Engineer: The target is acylphosphatase from Methanolacinia: MAMAQDTDASGITEEQTPRLKTIEAYVTGKVQGVGFRACVRRIASQLSITGEVMNLEDGRVCIRASGDDIIIDKFLSSLQECPRAHIRDIDIYEKEPMDYEDFEIVRVY

The starting design is an 82-residue minibinder: MTKEEARELLREHFLVAKQPAPPGNPYPNILTLYPYSGGPYIVVNFDPERGFELEESVPPEIRRFFEENRDEFNEIFREYFQ

The predicted pose of the binder on its target:
């Protein structure tokens, strides 16, 4: 079986490209002031997830993450490993795919 | 078990993630329960009208626990989607 990166006019079968999935996740719990954002960035870097993480004024943390669908699932399951943090809930929304160059901690003003 | 006891067990043992189910899923909502102890997560399909359905791979003893307390867990799961 031959795979190509994109379908072209030559009729070459489309390469199985990982589906780029972007989620926006709202994390509730003991998640601010405990090093959680730095931990999220470390896990994202280890898994090649791109996106951003920020503290919200209401005490939640917002994570925007782009990557392969299976890797996104691993990323989410790995967040409970962050020391000092205690996650109670994650509200997840799928968004239109977005390309990020890296994974950054950002500020909400 | 009472609803409050069931809520305390969920809070004690699981990180709860929730999301709308993808198109084509017979249930409109999904909860994923990630045990704080580590190990396999539990996928819960949920409809406020029909209640919850655990995926087939869930071990029998865990399935039995949820099924024995179905009314309590259905009430708790509804709260996540209000």
């Amino acid at each position: 079986m031959a795979m190509a990166q994109d379908t072209d006019a030559s009729g070459i079968t489309e390469e199985q490209t990982p589906r780029l999935k972007t989620i926006e996740a709202y994390v509730t719990g003991k998640v601010q002031g405990v090093g959680f954002r730095a931990c999220v960035r470390r896990i994202a870097s280890q898994l090649s997830i791109t996106g951003e993480v920020m503290n919200l004024e209401d005490g939640r943390v917002c994570i925007r993450a782009s990557g392969d669908d299976i890797i996104i699932d691993k990323f989410l399951s790995s967040l409970q490993e962050c020391p000092r943090a205690h996650i109670r809930d994650i509200d997840i929304y799928e968004k239109e795919p977005m390309d990020y160059e890296d994974f950054e901690i950002v500020r909400v003003y | 078990m009472t609803k409050e006891e069931a809520r305390e067990l969920l809070r004690e043992h699981f990180l709860v993630a929730k999301q709308p189910a993808p198109p084509g899923n017979p249930y409109p909502n999904i909860l994923t329960l990630y045990p704080y102890s580590g190990g396999p997560y539990i996928v819960v399909n949920f409809d406020p009208e029909r209640g919850f359905e655990l995926e087939e791979s869930v071990p029998p003893e865990i399935r039995r626990f949820f099924e024995e307390n179905r009314d309590e867990f259905n009430e708790i799961f509804r709260e996540y989607f209000q």

Analyst: All structures and changes in binding here are computed, and none is confirmed by measurement.

Engineer: What does R11→Q + F14→Y + L15→N do to the binder? R11 sits near the target's like-charged R88, F14 grazes that residue, and L15 rests against target I87 and I90.

Analyst: Predicted affinity is far lower, and no reliable binding pose emerges. Polar asparagine probably suits the two isoleucines poorly, though the edits can't be separated. The starting design remains the template.

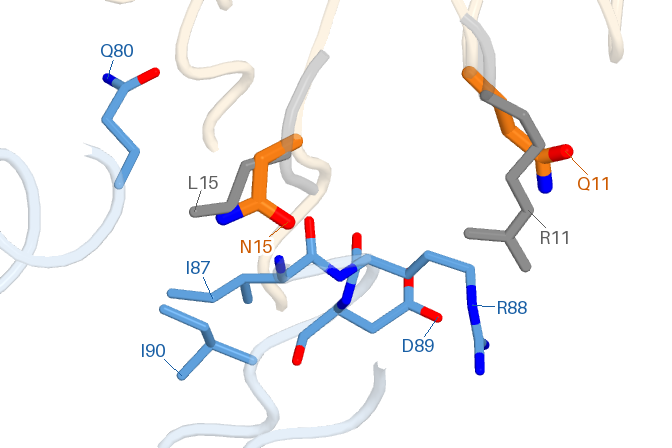
L15→N and R11→Q are overlaid on the template's pose near target I87, R88 and I90, with old side chains gray, new ones orange and target residues blue. Here and below, any dashes link polar atoms that lie close in one sampled model; only those that persist from model to model count as bonds in the text.

Engineer: How about F14→A + L15→A + Y34→F + Y36→V? Binder Y34 lies against target S77, while Y36 contacts target H86 and hydrogen-bonds to the I87 backbone.

Analyst: This variant ranks far worse, with no dependable pose. Every side chain shrinks, plausibly leaving gaps, and valine cannot hydrogen-bond through its side chain as tyrosine can.

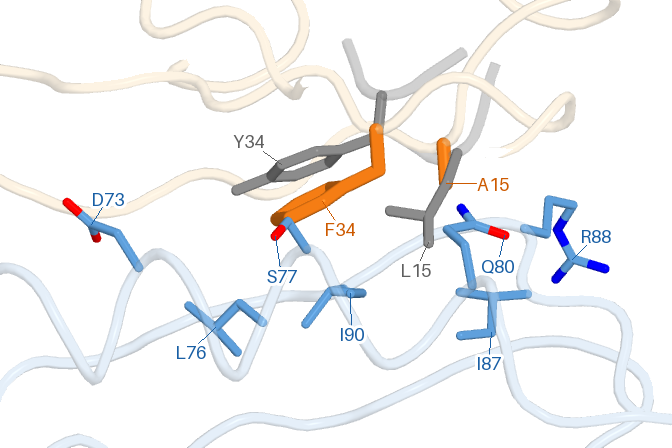
Y34→F and L15→A are shown with target S77, I87 and I90.

Engineer: And K18→V + Y34→T + Y36→W? The binder's K18 pairs its backbone with target I90 and I92 and forms a salt bridge with D91.

Analyst: The edits are predicted to destabilize the complex severely, leaving its geometry uncertain. Valine gives up the salt bridge, and tryptophan may not fit the space beside target H86.

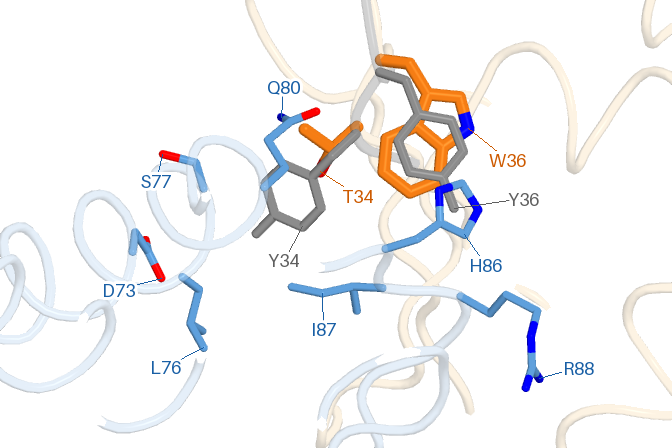
Y36→W and Y34→T are overlaid on the template's pose near target S77, H86 and I87.

Engineer: Next is R11→M + L15→F + A17→S. Binder A17 only brushes target I90 and I92, next to L15's contact with I87 and I90.

Analyst: It ranks far worse and finds no convincing placement. Phenylalanine may be too bulky here, and serine brings a hydroxyl close to nonpolar side chains.

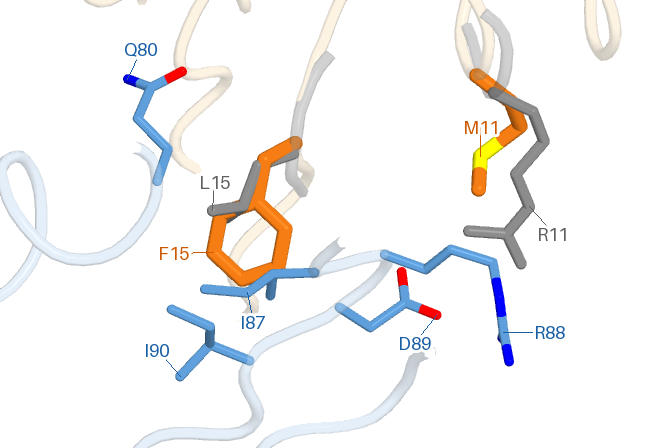
L15→F and R11→M are overlaid on the template's pose near target I87, R88 and I90.

Engineer: What about F14→N + Y34→V + Y36→Q, replacing the binder's rings near target R88, S77 and H86?

Analyst: Predicted affinity drops sharply, and the pose is unresolved. Losing three aromatic rings probably removes surface that supports the interface or the binder's own fold.

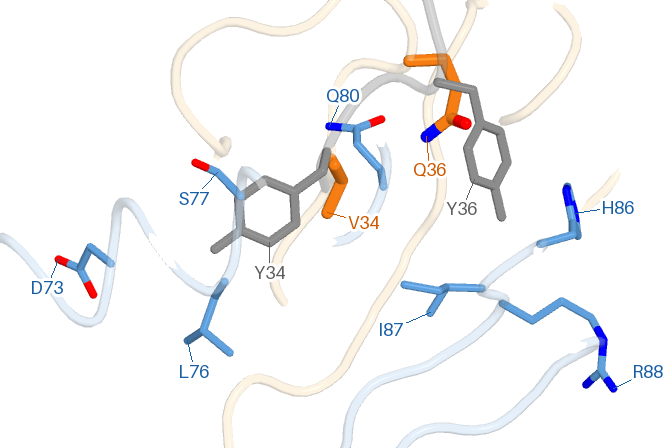
Y36→Q and Y34→V are overlaid on the template's pose near target S77, H86 and I87.

Engineer: Then L15→V + P28→A + P59→E? L15 meets the target's I87 and I90, while both prolines sit in binder loops without lasting target contact.

Analyst: This one ranks better and becomes the template. V15 keeps both isoleucine contacts, and the new loop residues stay off the target. Binder Y80 gains a hydrogen bond to target D89, while K18 no longer rests against D91. Valine favors strands and may steady this one, but the loop edits could also contribute.

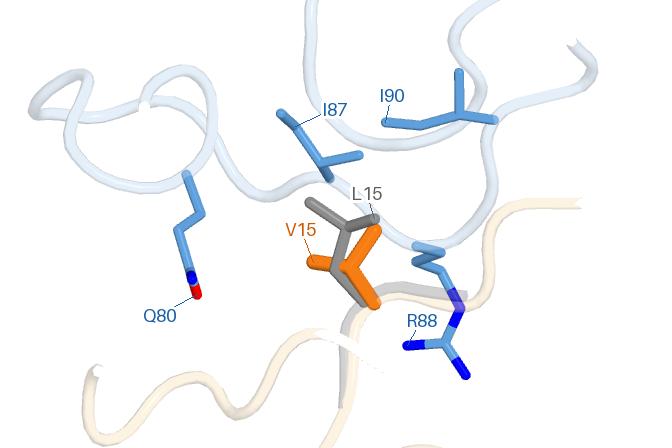
L15→V is shown with target Q80, I87, R88 and I90.

Engineer: From there, what does K18→F + P20→W + Y34→A + P35→Y do? K18 pairs with the target's strand, P20 touches its I92, Y34 touches its S77, and P35 makes a backbone hydrogen bond to its Q80.

Analyst: The variant ranks far worse, without a trustworthy pose. Three new rings may crowd the interface, and removing two prolines could loosen the binder's backbone.

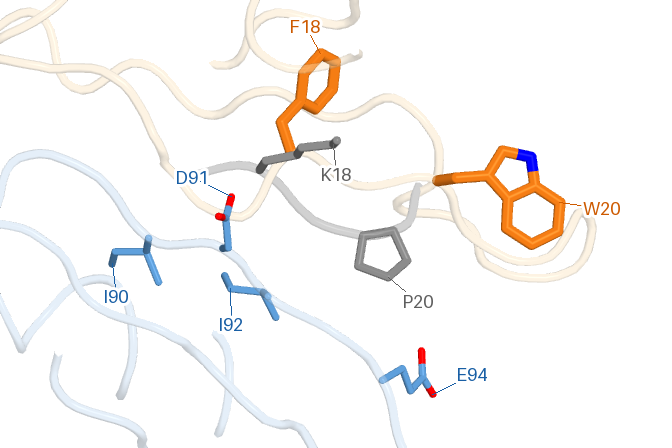
P20→W and K18→F are overlaid on the template's pose near target I90, D91 and I92.

Engineer: Consider V15→L + Y36→S + I42→V. V15 contacts target I87 and I90, Y36 now hydrogen-bonds to both H86 and the I87 backbone, and binder I42 has no steady partner on the target.

Analyst: Predicted affinity is much lower. L15 touches both isoleucines plus target Q80, and Y34 gains contacts with target L76 and Q80. However, S36 only skims Q80, and binder V16 loses its backbone bond to target R88. Serine seems too short to replace the tyrosine, and the extra contacts apparently don't compensate.

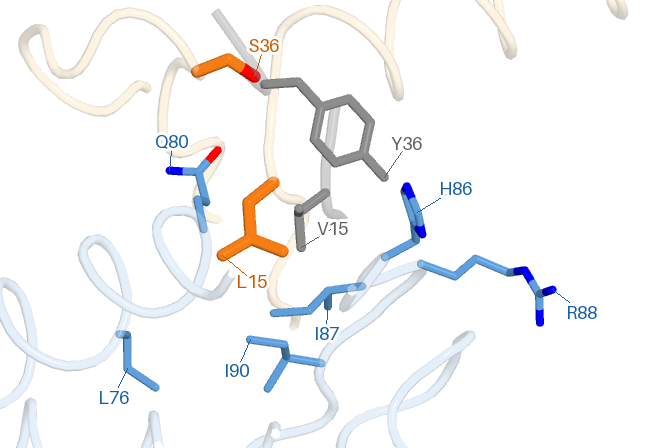
V15→L and Y36→S are shown with target Q80, H86, I87 and I90.

Engineer: What happens with R11→P + V16→K + K18→Y + P35→N? In the template, R11 forms a salt bridge with target D89. V16 and K18 pair with the backbone of target R88, I90 and I92, and P35 bonds to Q80.

Analyst: These edits are predicted to destabilize the complex greatly, and no clear pose remains. Proline removes the salt bridge and may distort the binder's first helix, while K16 could be repelled by target R88.

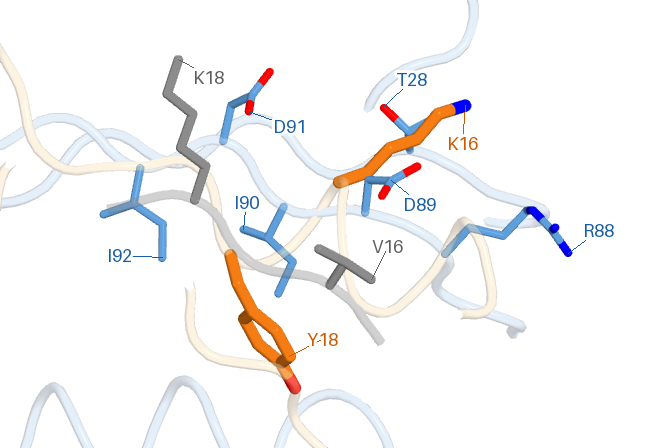
K18→Y and V16→K are overlaid on the template's pose near target R88, D89, I90 and D91.

Engineer: How does A17→Y + Q19→V + Y36→V fare? A17 lies lightly against target I90 and I92, Q19 contacts I92, and Y36 holds H86 and I87.

Analyst: It ranks far worse, with its placement in doubt. Tyrosine may overfill the space at binder position 17, and V36 again lacks the reach and hydroxyl of the original.

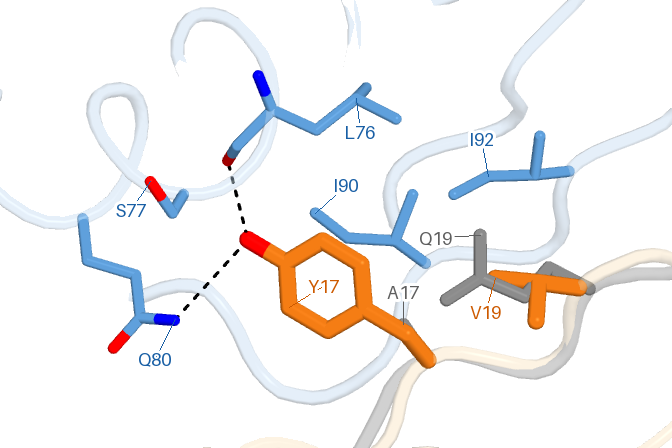
A17→Y and Q19→V are shown with target L76, I90 and I92.

Engineer: And F14→N + V16→I + A17→S? These binder residues run alongside target R88, I90 and I92, with V16 supplying backbone bonds.

Analyst: Predicted affinity is far lower, and the binder has no settled pose. Isoleucine could make the same backbone bonds, so the contacts don't explain this well. The two polar replacements might weaken the strand's packing.

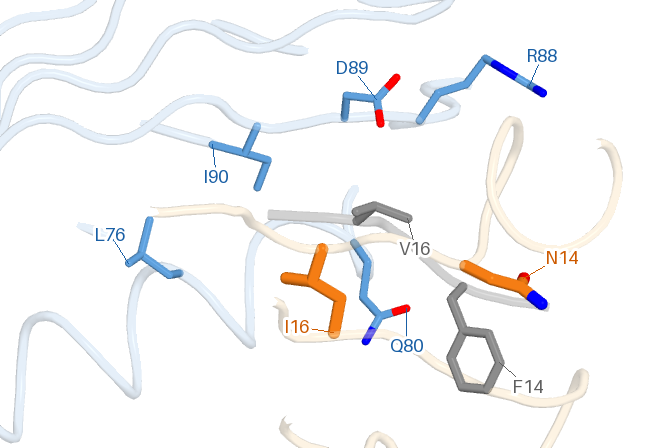
V16→I and F14→N are overlaid on the template's pose near target R88, D89 and I90.

Engineer: What of F14→P + A17→V + Y36→V? The first two residues make only glancing contact with the target's strand, whereas Y36 bonds to its H86 and I87.

Analyst: The variant ranks far worse and yields no credible pose. Proline lacks a backbone NH and may disrupt the binder's strand, on top of the loss of Y36's bonds.

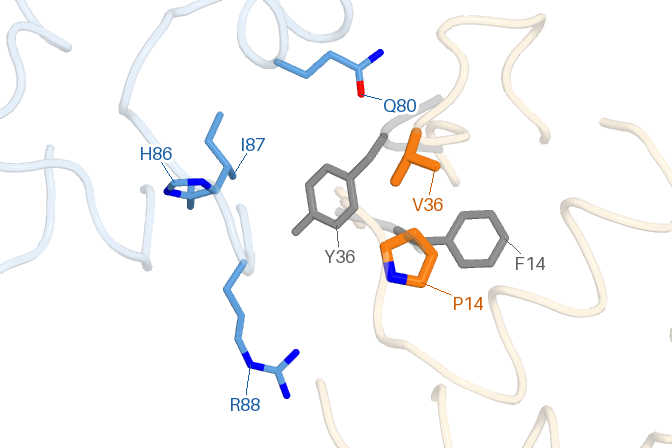
Y36→V and F14→P are shown with target H86, I87 and R88.

Engineer: Take A17→I + K18→N + Y80→F. A17 and K18 lie along target I90 and I92, and Y80, on the binder's second helix, hydrogen-bonds to target D89.

Analyst: A large destabilization of the complex is predicted, with no reliable pose. Phenylalanine cannot make that hydrogen bond, asparagine removes a positive charge near the target's aspartates, and isoleucine may crowd position 17.

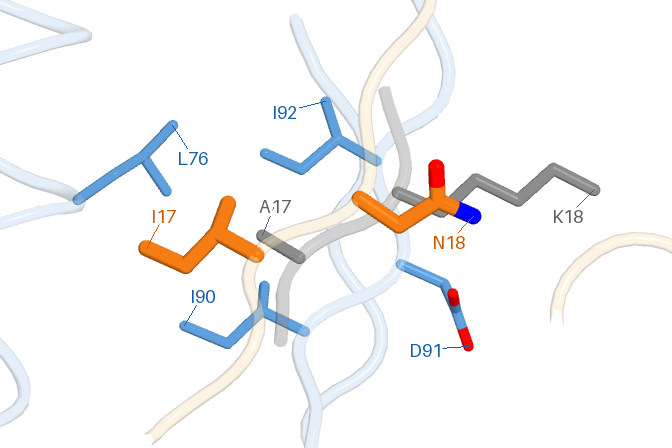
K18→N and A17→I are shown with target I90, D91 and I92.

Engineer: How about R11→P + V16→E + A17→Q + Y34→I? That covers the salt bridge to target D89, two residues along the target's strand, and the contact with its S77.

Analyst: It ranks far worse, and the arrangement is uncertain. Trading a positive charge for proline and adding glutamate probably makes the binder a poorer match for target D89 and D91.

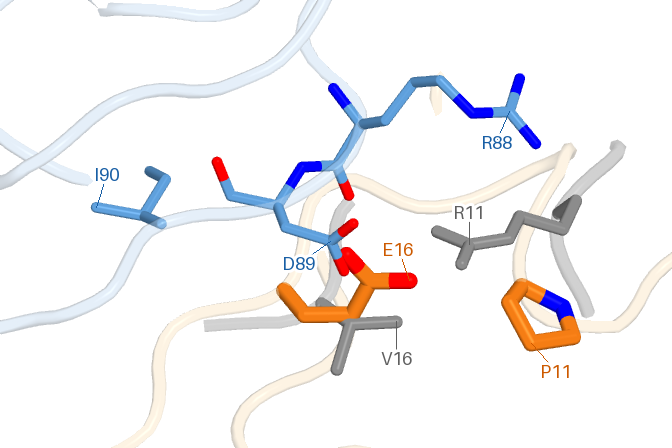
V16→E and R11→P are overlaid on the template's pose near target R88, D89 and I90.

Engineer: And R11→T + A17→V + K18→E + Q19→M? R11 pairs with target D89, and binder residues 17 to 19 follow I90 and I92.

Analyst: Predicted affinity falls a long way, with no dependable pose. Two positive charges disappear, and E18 would sit near target D89 and D91, so repulsion is a reasonable suspect.

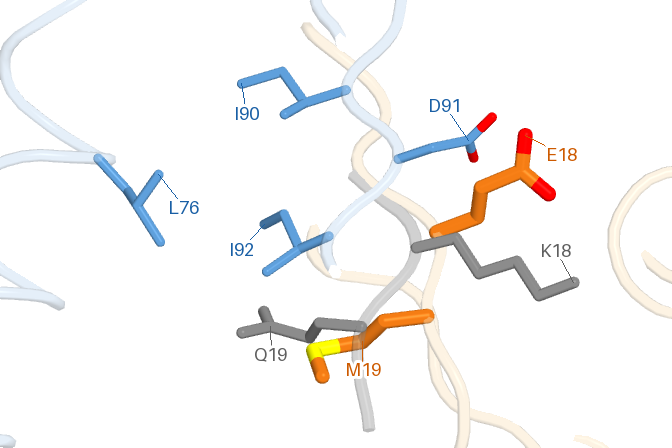
Q19→M and K18→E are overlaid on the template's pose near target I90, D91 and I92.

Engineer: What does A6→L + F14→Y + K18→R + P48→S do? Binder A6 and P48 have no lasting target contact, F14 grazes target R88, and K18 bonds to the backbone of I90 and I92.

Analyst: It is predicted to stabilize the complex and becomes the template. R18 keeps the backbone bonds, lies against target D89 and forms salt bridges with both D89 and D91. Y14 still only grazes R88, and L6 and S48 stay off the target. Binder R11 gains a hydrogen bond to the R88 backbone, while Y80 loses its bond to D89. Arginine's broad charged tip spanning two aspartates is the likeliest reason, though no variant isolates it.

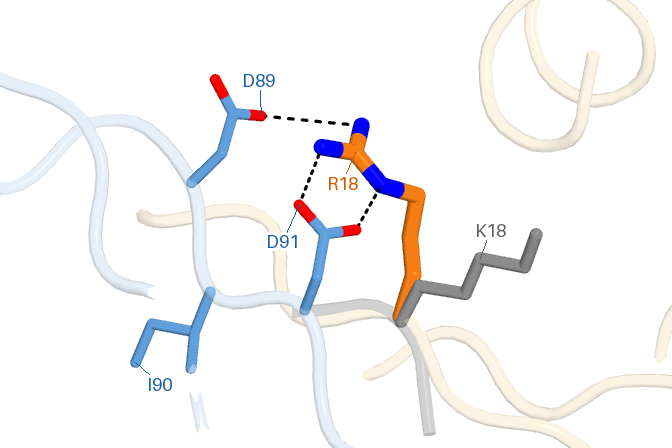
K18→R is shown with target D89, I90 and D91.

Engineer: Which design is best overall?

Analyst: That template, which ranks far better than the start and has a confidently predicted interface. It carries A6→L + F14→Y + L15→V + K18→R + P28→A + P48→S + P59→E: MTKEELRELLREHYVVARQPAPPGNPYANILTLYPYSGGPYIVVNFDSERGFELEESVEPEIRRFFEENRDEFNEIFREYFQ

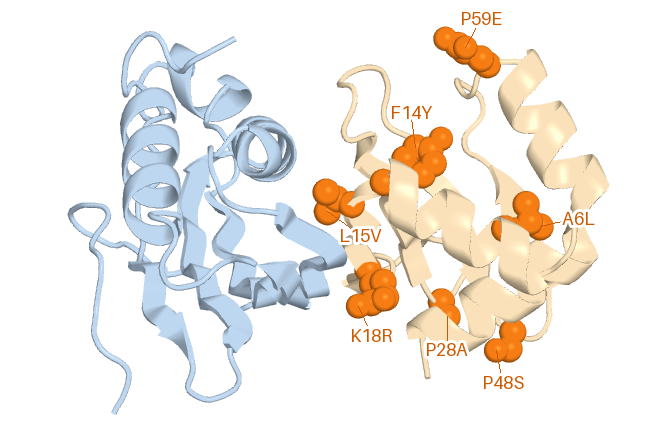
The whole final complex has the target in pale blue, the binder in pale orange and side chains that differ from the start as orange spheres.

Engineer: So what does this target want from a binder?

Analyst: The predictions favor a binder strand whose positions 16 and 18 pair with the backbone of target R88, I90 and I92. They favor a compact nonpolar residue at 15 against I87 and I90, alanine at 17, and Q19 beside I92. Arginines at 11 and 18 suit the target's D89 and D91. Alongside the strand, binder Y36 engages target H86 and I87, Y34 and Y41 meet S77, and P35 bonds to Q80.

Every variant combines several edits, so the cautions are inferences. The predictions disfavor polar or bulky residues at 15 and 17, charges at 16, neutral or acidic residues at 18, new prolines at 11 or 14, and replacing the tyrosines at 34 and 36.